Interviewer: How does a small binder grip a site made mostly of loops, where exposed backbone needs hydrogen bonds and scattered greasy side chains need cover? Our target is a Streptococcus thioredoxin family protein.

Target: MKKWQTSVLVCASLLCLSACKNQSANQADNQSGDKQGQVSSQMAKQGEEVPDFELTGVDGKTYRLSDYKGKKVYLKFWASWCSICLASLPDTDELAKEESDDYIILTVISPGQKGEQAEEAFQKWYQGLDYKNLPVLLDPSGQLLASYGVRSYPTQAFIDKEGKLVKTQPGFMDKETILENLKTMN

Starting minibinder: QELEELEEFFRRYARKHGYKEVEVFRNPNDGNYYYYIGDMMFSGLVDDMPEEVRRELEEYRRERAQ

Predicted complex (target, then binder):
């Protein structure tokens, strides 16, 4: 049943709202107060502009990819059960601490997907970690994982200043290599 | 049972490919089996492995079933 989706929101036409009011719309389909925002089902393809997304972070802030046009974007997909991922977080937090006009560092957790804890449990567990700079965006639908073709953790994605996917890279990447990719990509 | 089978498969897979650090575990959050390959520095769901690795697992299972 899902309604969707989303909403309610997506009828695409303003006049549609007036017509729908005669349908006993005690039903809001759709979209269910999901504060996690919108994530496209389209694949992110290398060399092309990626679909926009809007997600809530563990910090309660809204993160929208299109707000970062003009900056390079690094995304790290990770999971709390992934020991390699956990070992890499201090360096990622340090990168995020270094404010830059050139790039932004974001990470993604997908609660309830691929072995990750449900969202409430993840947030409680994450509060026990003391990372002050690391953006952790929540993808509870798993659509961002699917859009970027993530099959293993960690996976890195690099998006240029025009919003085009430069590459995805499965596996660990150290801080120096992340910076080198950000520095040399256009 | 299935964990023991996957552990033996991944031990053979590691030996075949020269990997030194390979583990398999069951994730209590979803009950599924996950792998870790430290030499390659990544981890994932066993069911998401590349096709050629999944074929190797199927072959291993067929050998055991005879």
């Amino acid at each position: 049943m899902k309604k969707w989706q989303t909403s309610v929101l997506v009828c695409a036409s303003l006049l549609c709202l007036s017509a729908c009011k005669n349908q006993s719309a005690n039903q809001a389909d759709n979209q269910s107060g999901d504060k996690q925002g919108q994530v496209s089902s389209q694949m992110a393809k290398q060399g092309e502009e990626v679909p926009d997304f809007e997600l809530t972070g563990v910090d309660g802030k809204t993160y929208r990819l299109s707000d970062y046009k003009g900056k390079k974007v690094y995304l790290k997909f990770w999971a709390s059960w992934c020991s390699i991922c956990l070992a890499s977080l201090p360096d990622t937090d340090e990168l995020a601490k270094e404010e830059s006009d050139d790039y932004i560092i974001l990470t993604v957790i997908s609660p309830g997907q691929k072995g990750e804890q449900a969202e409430e449990a993840f947030q409680k567990w994450y509060q026990g970690l003391d990372y002050k700079n690391l953006p952790v965006l929540l993808d509870p639908s798993g659509q961002l994982l699917a859009s970027y073709g993530v099959r293993s953790y960690p996976t890195q994605a690099f998006i240029d200043k025009e919003g085009k996917l430069v590459k995805t890279q499965p596996g660990f990447m150290d801080k120096e290599t992340i910076l080198e990719n950000l520095k040399t990509m256009n | 049972q299935e964990l023991e089978e996957l552990e033996e498969f991944f031990r053979r897979y590691a030996r075949k490919h020269g990997y030194k650090e390979v583990e398999v575990f069951r994730n209590p959050n979803d009950g599924n089996y996950y792998y870790y390959i430290g030499d390659m520095m990544f981890s994932g769901l066993v069911d998401d492995m590349p096709e050629e690795v999944r074929r190797e697992l199927e072959e291993y299972r067929r050998e055991r079933a005879q």

Designer: In the model, it pairs a strand with the target's backbone and packs around target Trp81. Every structure and outcome here is a computed prediction, not a laboratory measurement. Each variant is compared with the parent, the best design so far.

Interviewer: Binder Asp30 hydrogen-bonds to the backbone of target Gly115. What does Asp30→Tyr do?

Designer: Computed binding holds about level, so the parent stays. The tyrosine rests against target Ile84, but in a different pose, so it may not suit the original one.

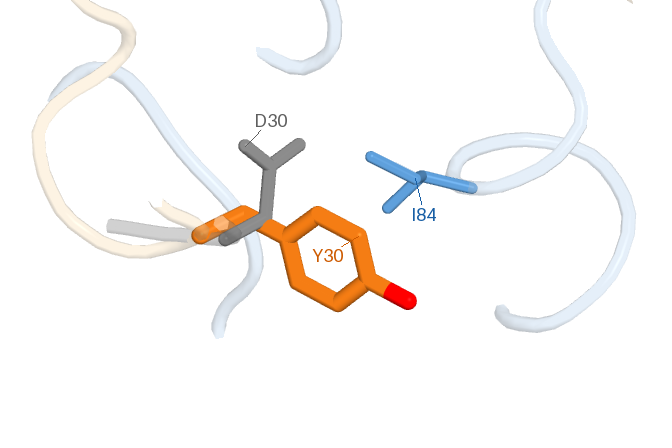
Asp30→Tyr near target Ile84, with the old binder laid onto the new pose; the old side chain is gray, the new orange and target residues blue. Throughout, dashed lines are the polar contacts of just the one model drawn; the discussion ignores those that don't recur across predictions.

Interviewer: And Tyr36→Glu, on the second strand, where the ring leans on target Ile84?

Designer: The modelled interface improves, and this becomes the parent. Glu36 hydrogen-bonds to the side chain and backbone of target Ser83, which suggests this helical spot favors an acceptor.

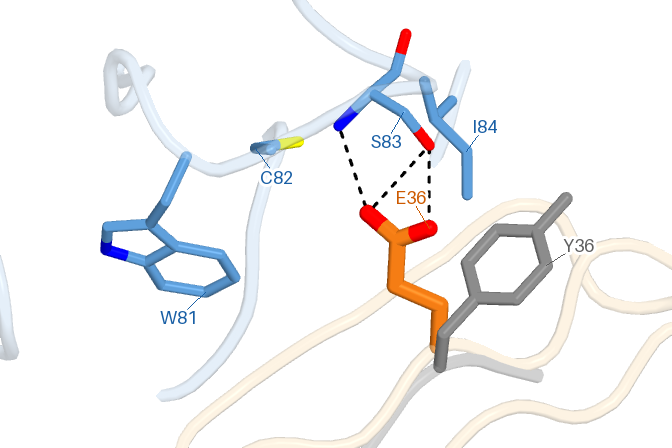
Tyr36→Glu with target Trp81, Cys82, Ser83 and Ile84.

Interviewer: What about Asp30→Gln, again at the bond to target Gly115?

Designer: Computed binding goes down sharply, and no reliable pose emerges. Aspartate's short reach or charge may suit the original arrangement.

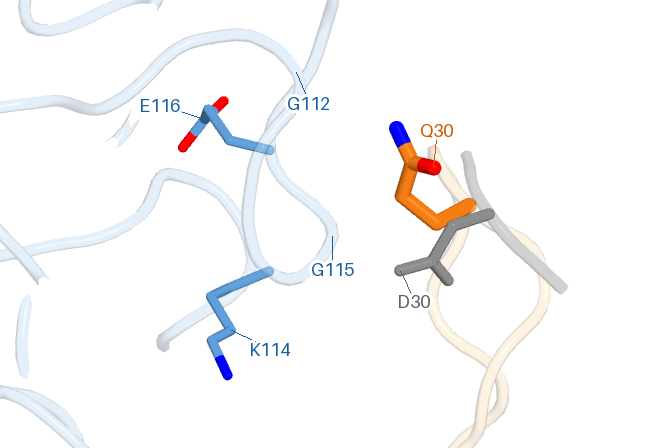
Asp30→Gln laid onto the parent's pose, near target Lys114, Gly115 and Glu116.

Interviewer: Take Asn27→Tyr, Phe42→Trp and Ser43→Glu together. Asn27 bonds to target Gly115, Phe42 touches target Gly171, and Ser43 meets target Trp81 and the Tyr153 backbone.

Designer: That variant is far inferior by the score and cannot be placed with confidence. Every new side chain is larger, so crowding is plausible, but no single edit can be blamed.

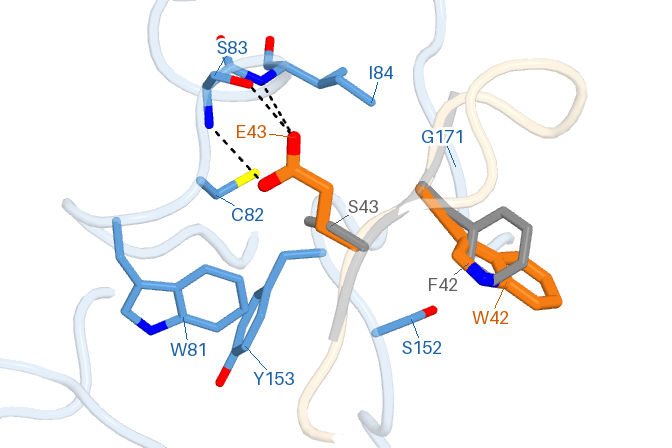
Ser43→Glu and Phe42→Trp amid target Trp81, Ile84, Tyr153 and Gly171.

Interviewer: How do Glu36→Tyr, Met41→Gly and Phe42→Pro fare? The old residues contact target Ser83, Phe172 and Gly171, respectively.

Designer: The modelled interface deteriorates. The replacements only graze the target, and the hydrogen bonds to its Ser83 and Phe172 disappear. Those losses probably matter, though their shares are unclear.

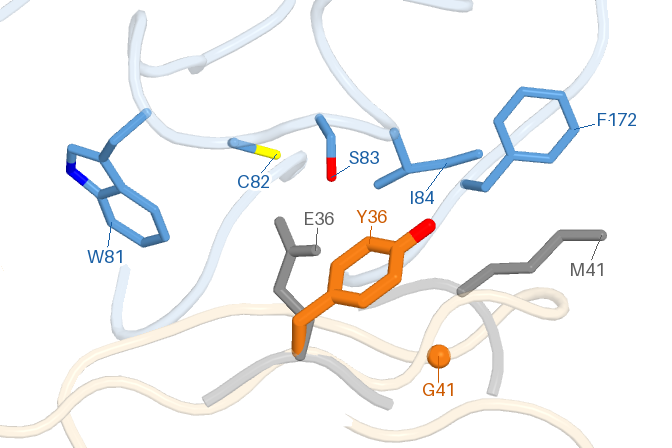
Glu36→Tyr and Met41→Gly with target Ser83, Ile84 and Phe172.

Interviewer: Suppose Phe42→Val comes alone, on the third strand against target Gly171.

Designer: Computed binding goes up greatly, giving a new parent. Val42 keeps that contact and binder Met41 now reaches target Ile84, although Glu36 loses its bond to the target's Ser83 backbone. A compact, strand-favoring side chain may let this strand settle better.

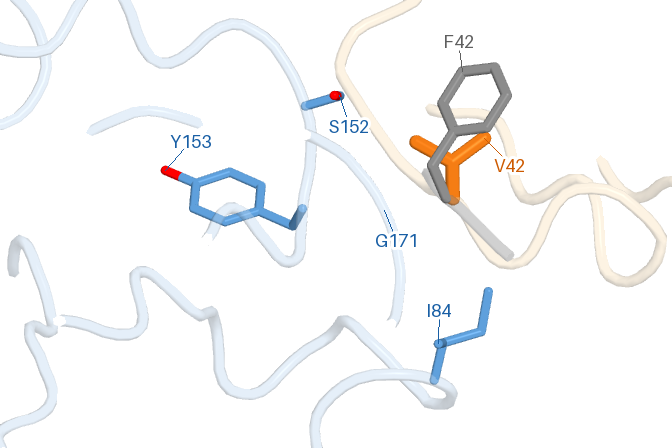
Phe42→Val beside target Ile84, Ser152, Tyr153 and Gly171.

Interviewer: What of Phe25→Val, Asn27→Leu and Ser43→Asn? Phe25 and Ser43 touch target Trp81, while Asn27 and Ser43 bond to target Gly115 and Tyr153, respectively.

Designer: By the score it is far inferior, with no dependable pose. Lost aromatic packing or hydrogen bonding could contribute, but the edits cannot be separated.

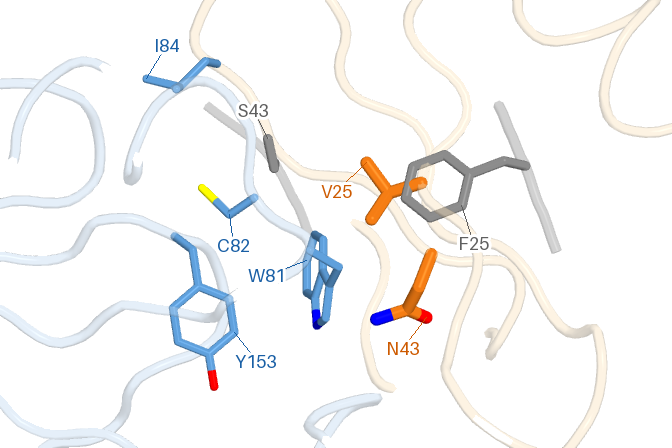
Ser43→Asn and Phe25→Val laid onto the parent's pose, near target Trp81 and Tyr153.

Interviewer: Binder Val42 sits against target Gly171. What happens with Val42→Pro?

Designer: The modelled interface deteriorates badly. Proline touches target Ser152, Pro170 and Gly171, yet binder Met41 loses its backbone bond to target Phe172, and both Met41 and Glu36 stop packing against target Ile84. Proline's constrained backbone probably distorts the strand.

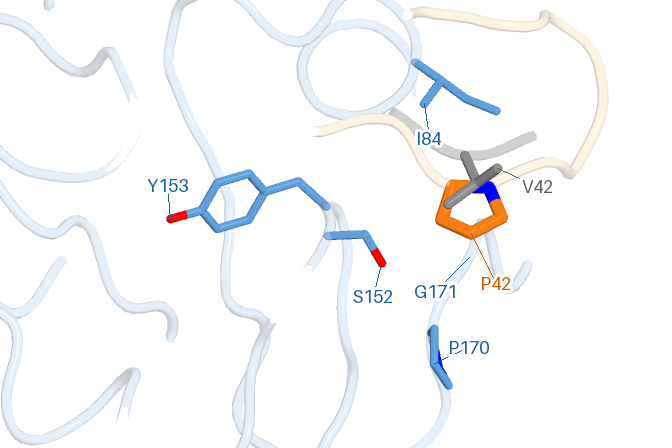
Val42→Pro with target Ser152, Pro170 and Gly171.

Interviewer: And Glu36→Asn? The glutamate bonds to target Ser83 and the backbone of Ile84, and also lies against that isoleucine.

Designer: Computed binding goes down steeply. Asn36 hardly reaches either residue. Polarity alone seems insufficient; glutamate's length, charge or both probably count.

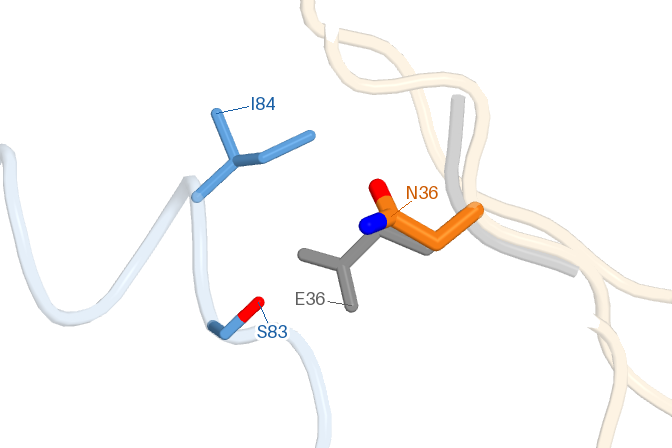
Glu36→Asn beside target Ser83 and Ile84.

Interviewer: What does Glu52→Asp do, at a position on the binder's second helix with no lasting target contact?

Designer: It is about equal by the score, so the parent stands. Asp52 makes no lasting contact either. Elsewhere, Glu36 trades packing against target Ile84 for a bond to the Ser83 backbone.

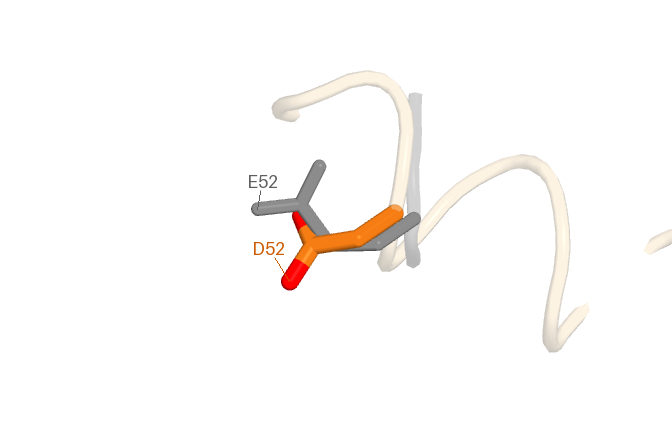
Glu52→Asp, with no target residue near enough to draw.

Interviewer: Consider Phe25→Val, Asn27→Val and Asp48→Glu. The first two positions meet target Trp81 and Gly115; Asp48 forms a salt bridge with target Lys114 and contacts target Arg151.

Designer: Computed binding goes far down, and the pose becomes uncertain. Keeping the charge at binder position 48 does not protect this combination, though any of its edits could be responsible.

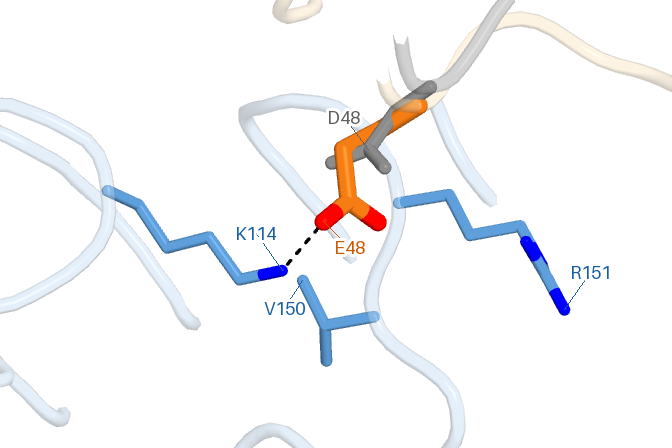
Asp48→Glu with target Lys114, Val150 and Arg151.

Interviewer: What about Asp48→Gly alone, at those same contacts with target Lys114 and Arg151?

Designer: The modelled interface deteriorates severely. Gly48 has no steady hold on the target. The salt bridge probably anchors this binder loop, and glycine's flexibility may add to the cost.

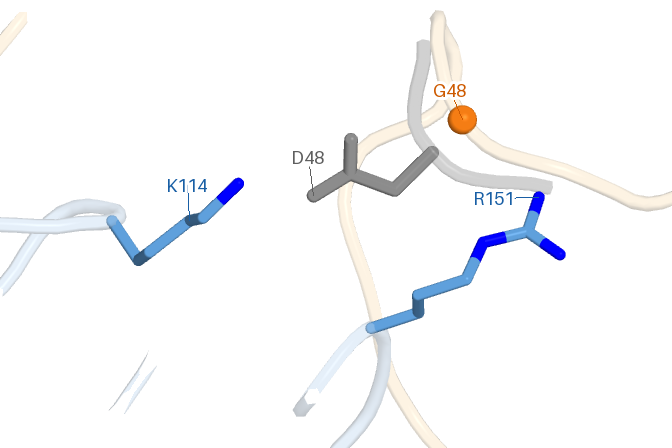
Asp48→Gly near target Lys114 and Arg151.

Interviewer: Binder Met41 touches target Ile84 and Phe172 and pairs with the latter's backbone. How does Met41→Leu compare?

Designer: It is inferior by the score. Leucine keeps the Phe172 contacts but misses Ile84. Its branched shape may fit less comfortably than flexible methionine.

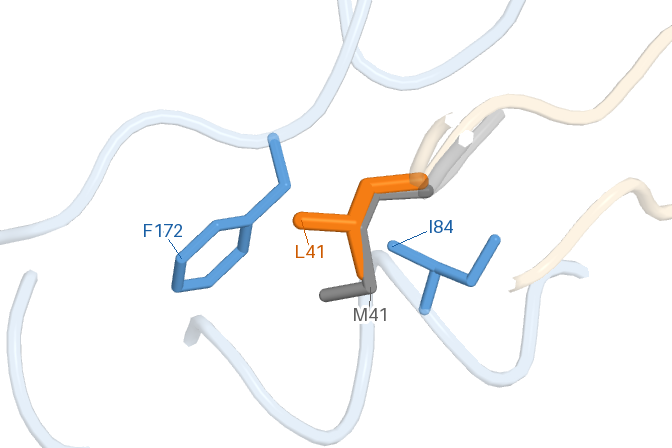
Met41→Leu with target Ile84 and Phe172.

Interviewer: And Glu21→Asp, Met40→Glu and Glu52→Asp, where none of the old residues steadily touches the target?

Designer: This variant is superior by the score, and all three edits carry forward. The new residues make no steady contact either, so contacts do not explain the gain.

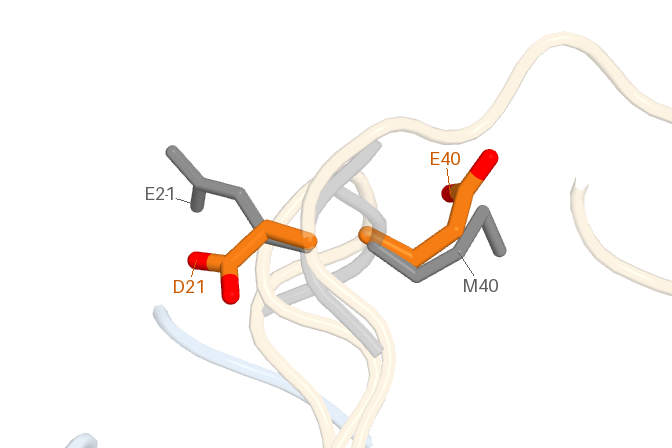
Met40→Glu and Glu21→Asp, with no target residue near enough to draw.

Interviewer: What follows from Phe25→Leu, Asp30→Leu and Tyr34→Leu? Both rings lie against target Trp81, Asp30 bonds to target Gly115, and Tyr34 bonds to the target backbone at Lys114 and Gly115.

Designer: Computed binding goes down heavily, and the pose shifts. Leu25 loses steady contact, while Leu30 touches target Gly115 and Leu34 target Trp81. Leucine side chains cannot supply the lost hydrogen bonds, which may be part of the combined cost.

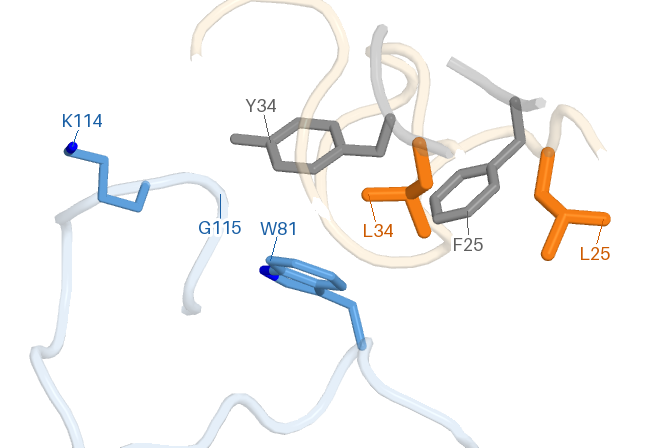
Tyr34→Leu and Phe25→Leu beside target Trp81, Lys114 and Gly115.

Interviewer: How about Met41→Gly alone, where methionine contacts target Ile84 and Phe172?

Designer: Computed binding is essentially unchanged, and the parent stays. Gly41 keeps the backbone bond to target Phe172, though packing at binder positions 41 and 42 is lost. Backbone pairing seems to matter most here, so leucine's penalty may reflect awkward shape more than lost contact.

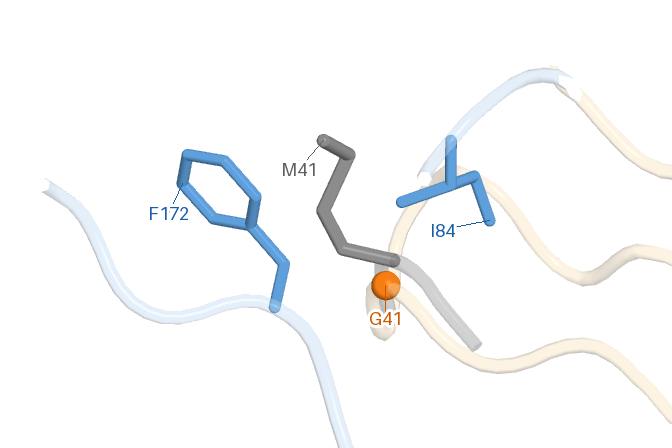
Met41→Gly with target Ile84 and Phe172.

Interviewer: Which design comes out best overall?

Designer: The one carrying Glu21→Asp, Tyr36→Glu, Met40→Glu, Phe42→Val and Glu52→Asp. It is far superior to the start by the score, with a confidently predicted interface, although binder Arg54 sits near the like-charged target Arg151.

Final sequence: QELEELEEFFRRYARKHGYKDVEVFRNPNDGNYYYEIGDEMVSGLVDDMPEDVRRELEEYRRERAQ

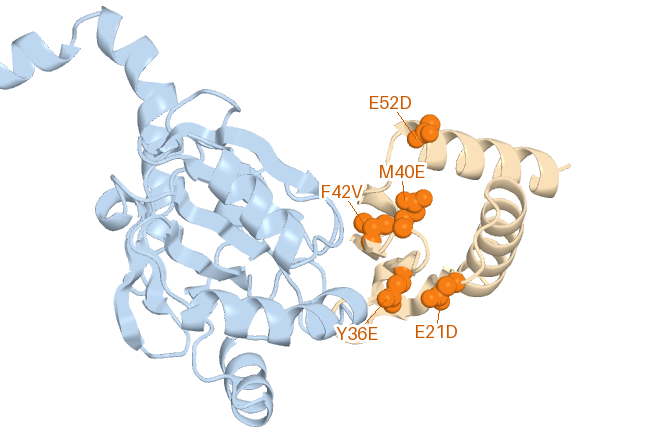
The whole final complex, with the target pale blue, the binder pale orange and side chains that differ from the start as orange spheres.

Interviewer: So what does this target want from a binder?

Designer: The predictions favor a strand whose positions 41 and 43 pair with the backbone of target Phe172 and Tyr153, with methionine or glycine at 41 and compact valine at 42. They favor Glu36 reaching target Ser83 and Ile84, Asp48 facing target Lys114, and Asp30 bonding to target Gly115.

They also favor keeping the binder's aromatic Phe25 and Tyr34 and small Ser43 around target Trp81, and polar Asn27 by target Gly115, though that evidence comes only from combined edits. On the binder, they disfavor proline at 42, leucine at 41, glutamine at 30, and losing the acidic side chain at 36 or 48.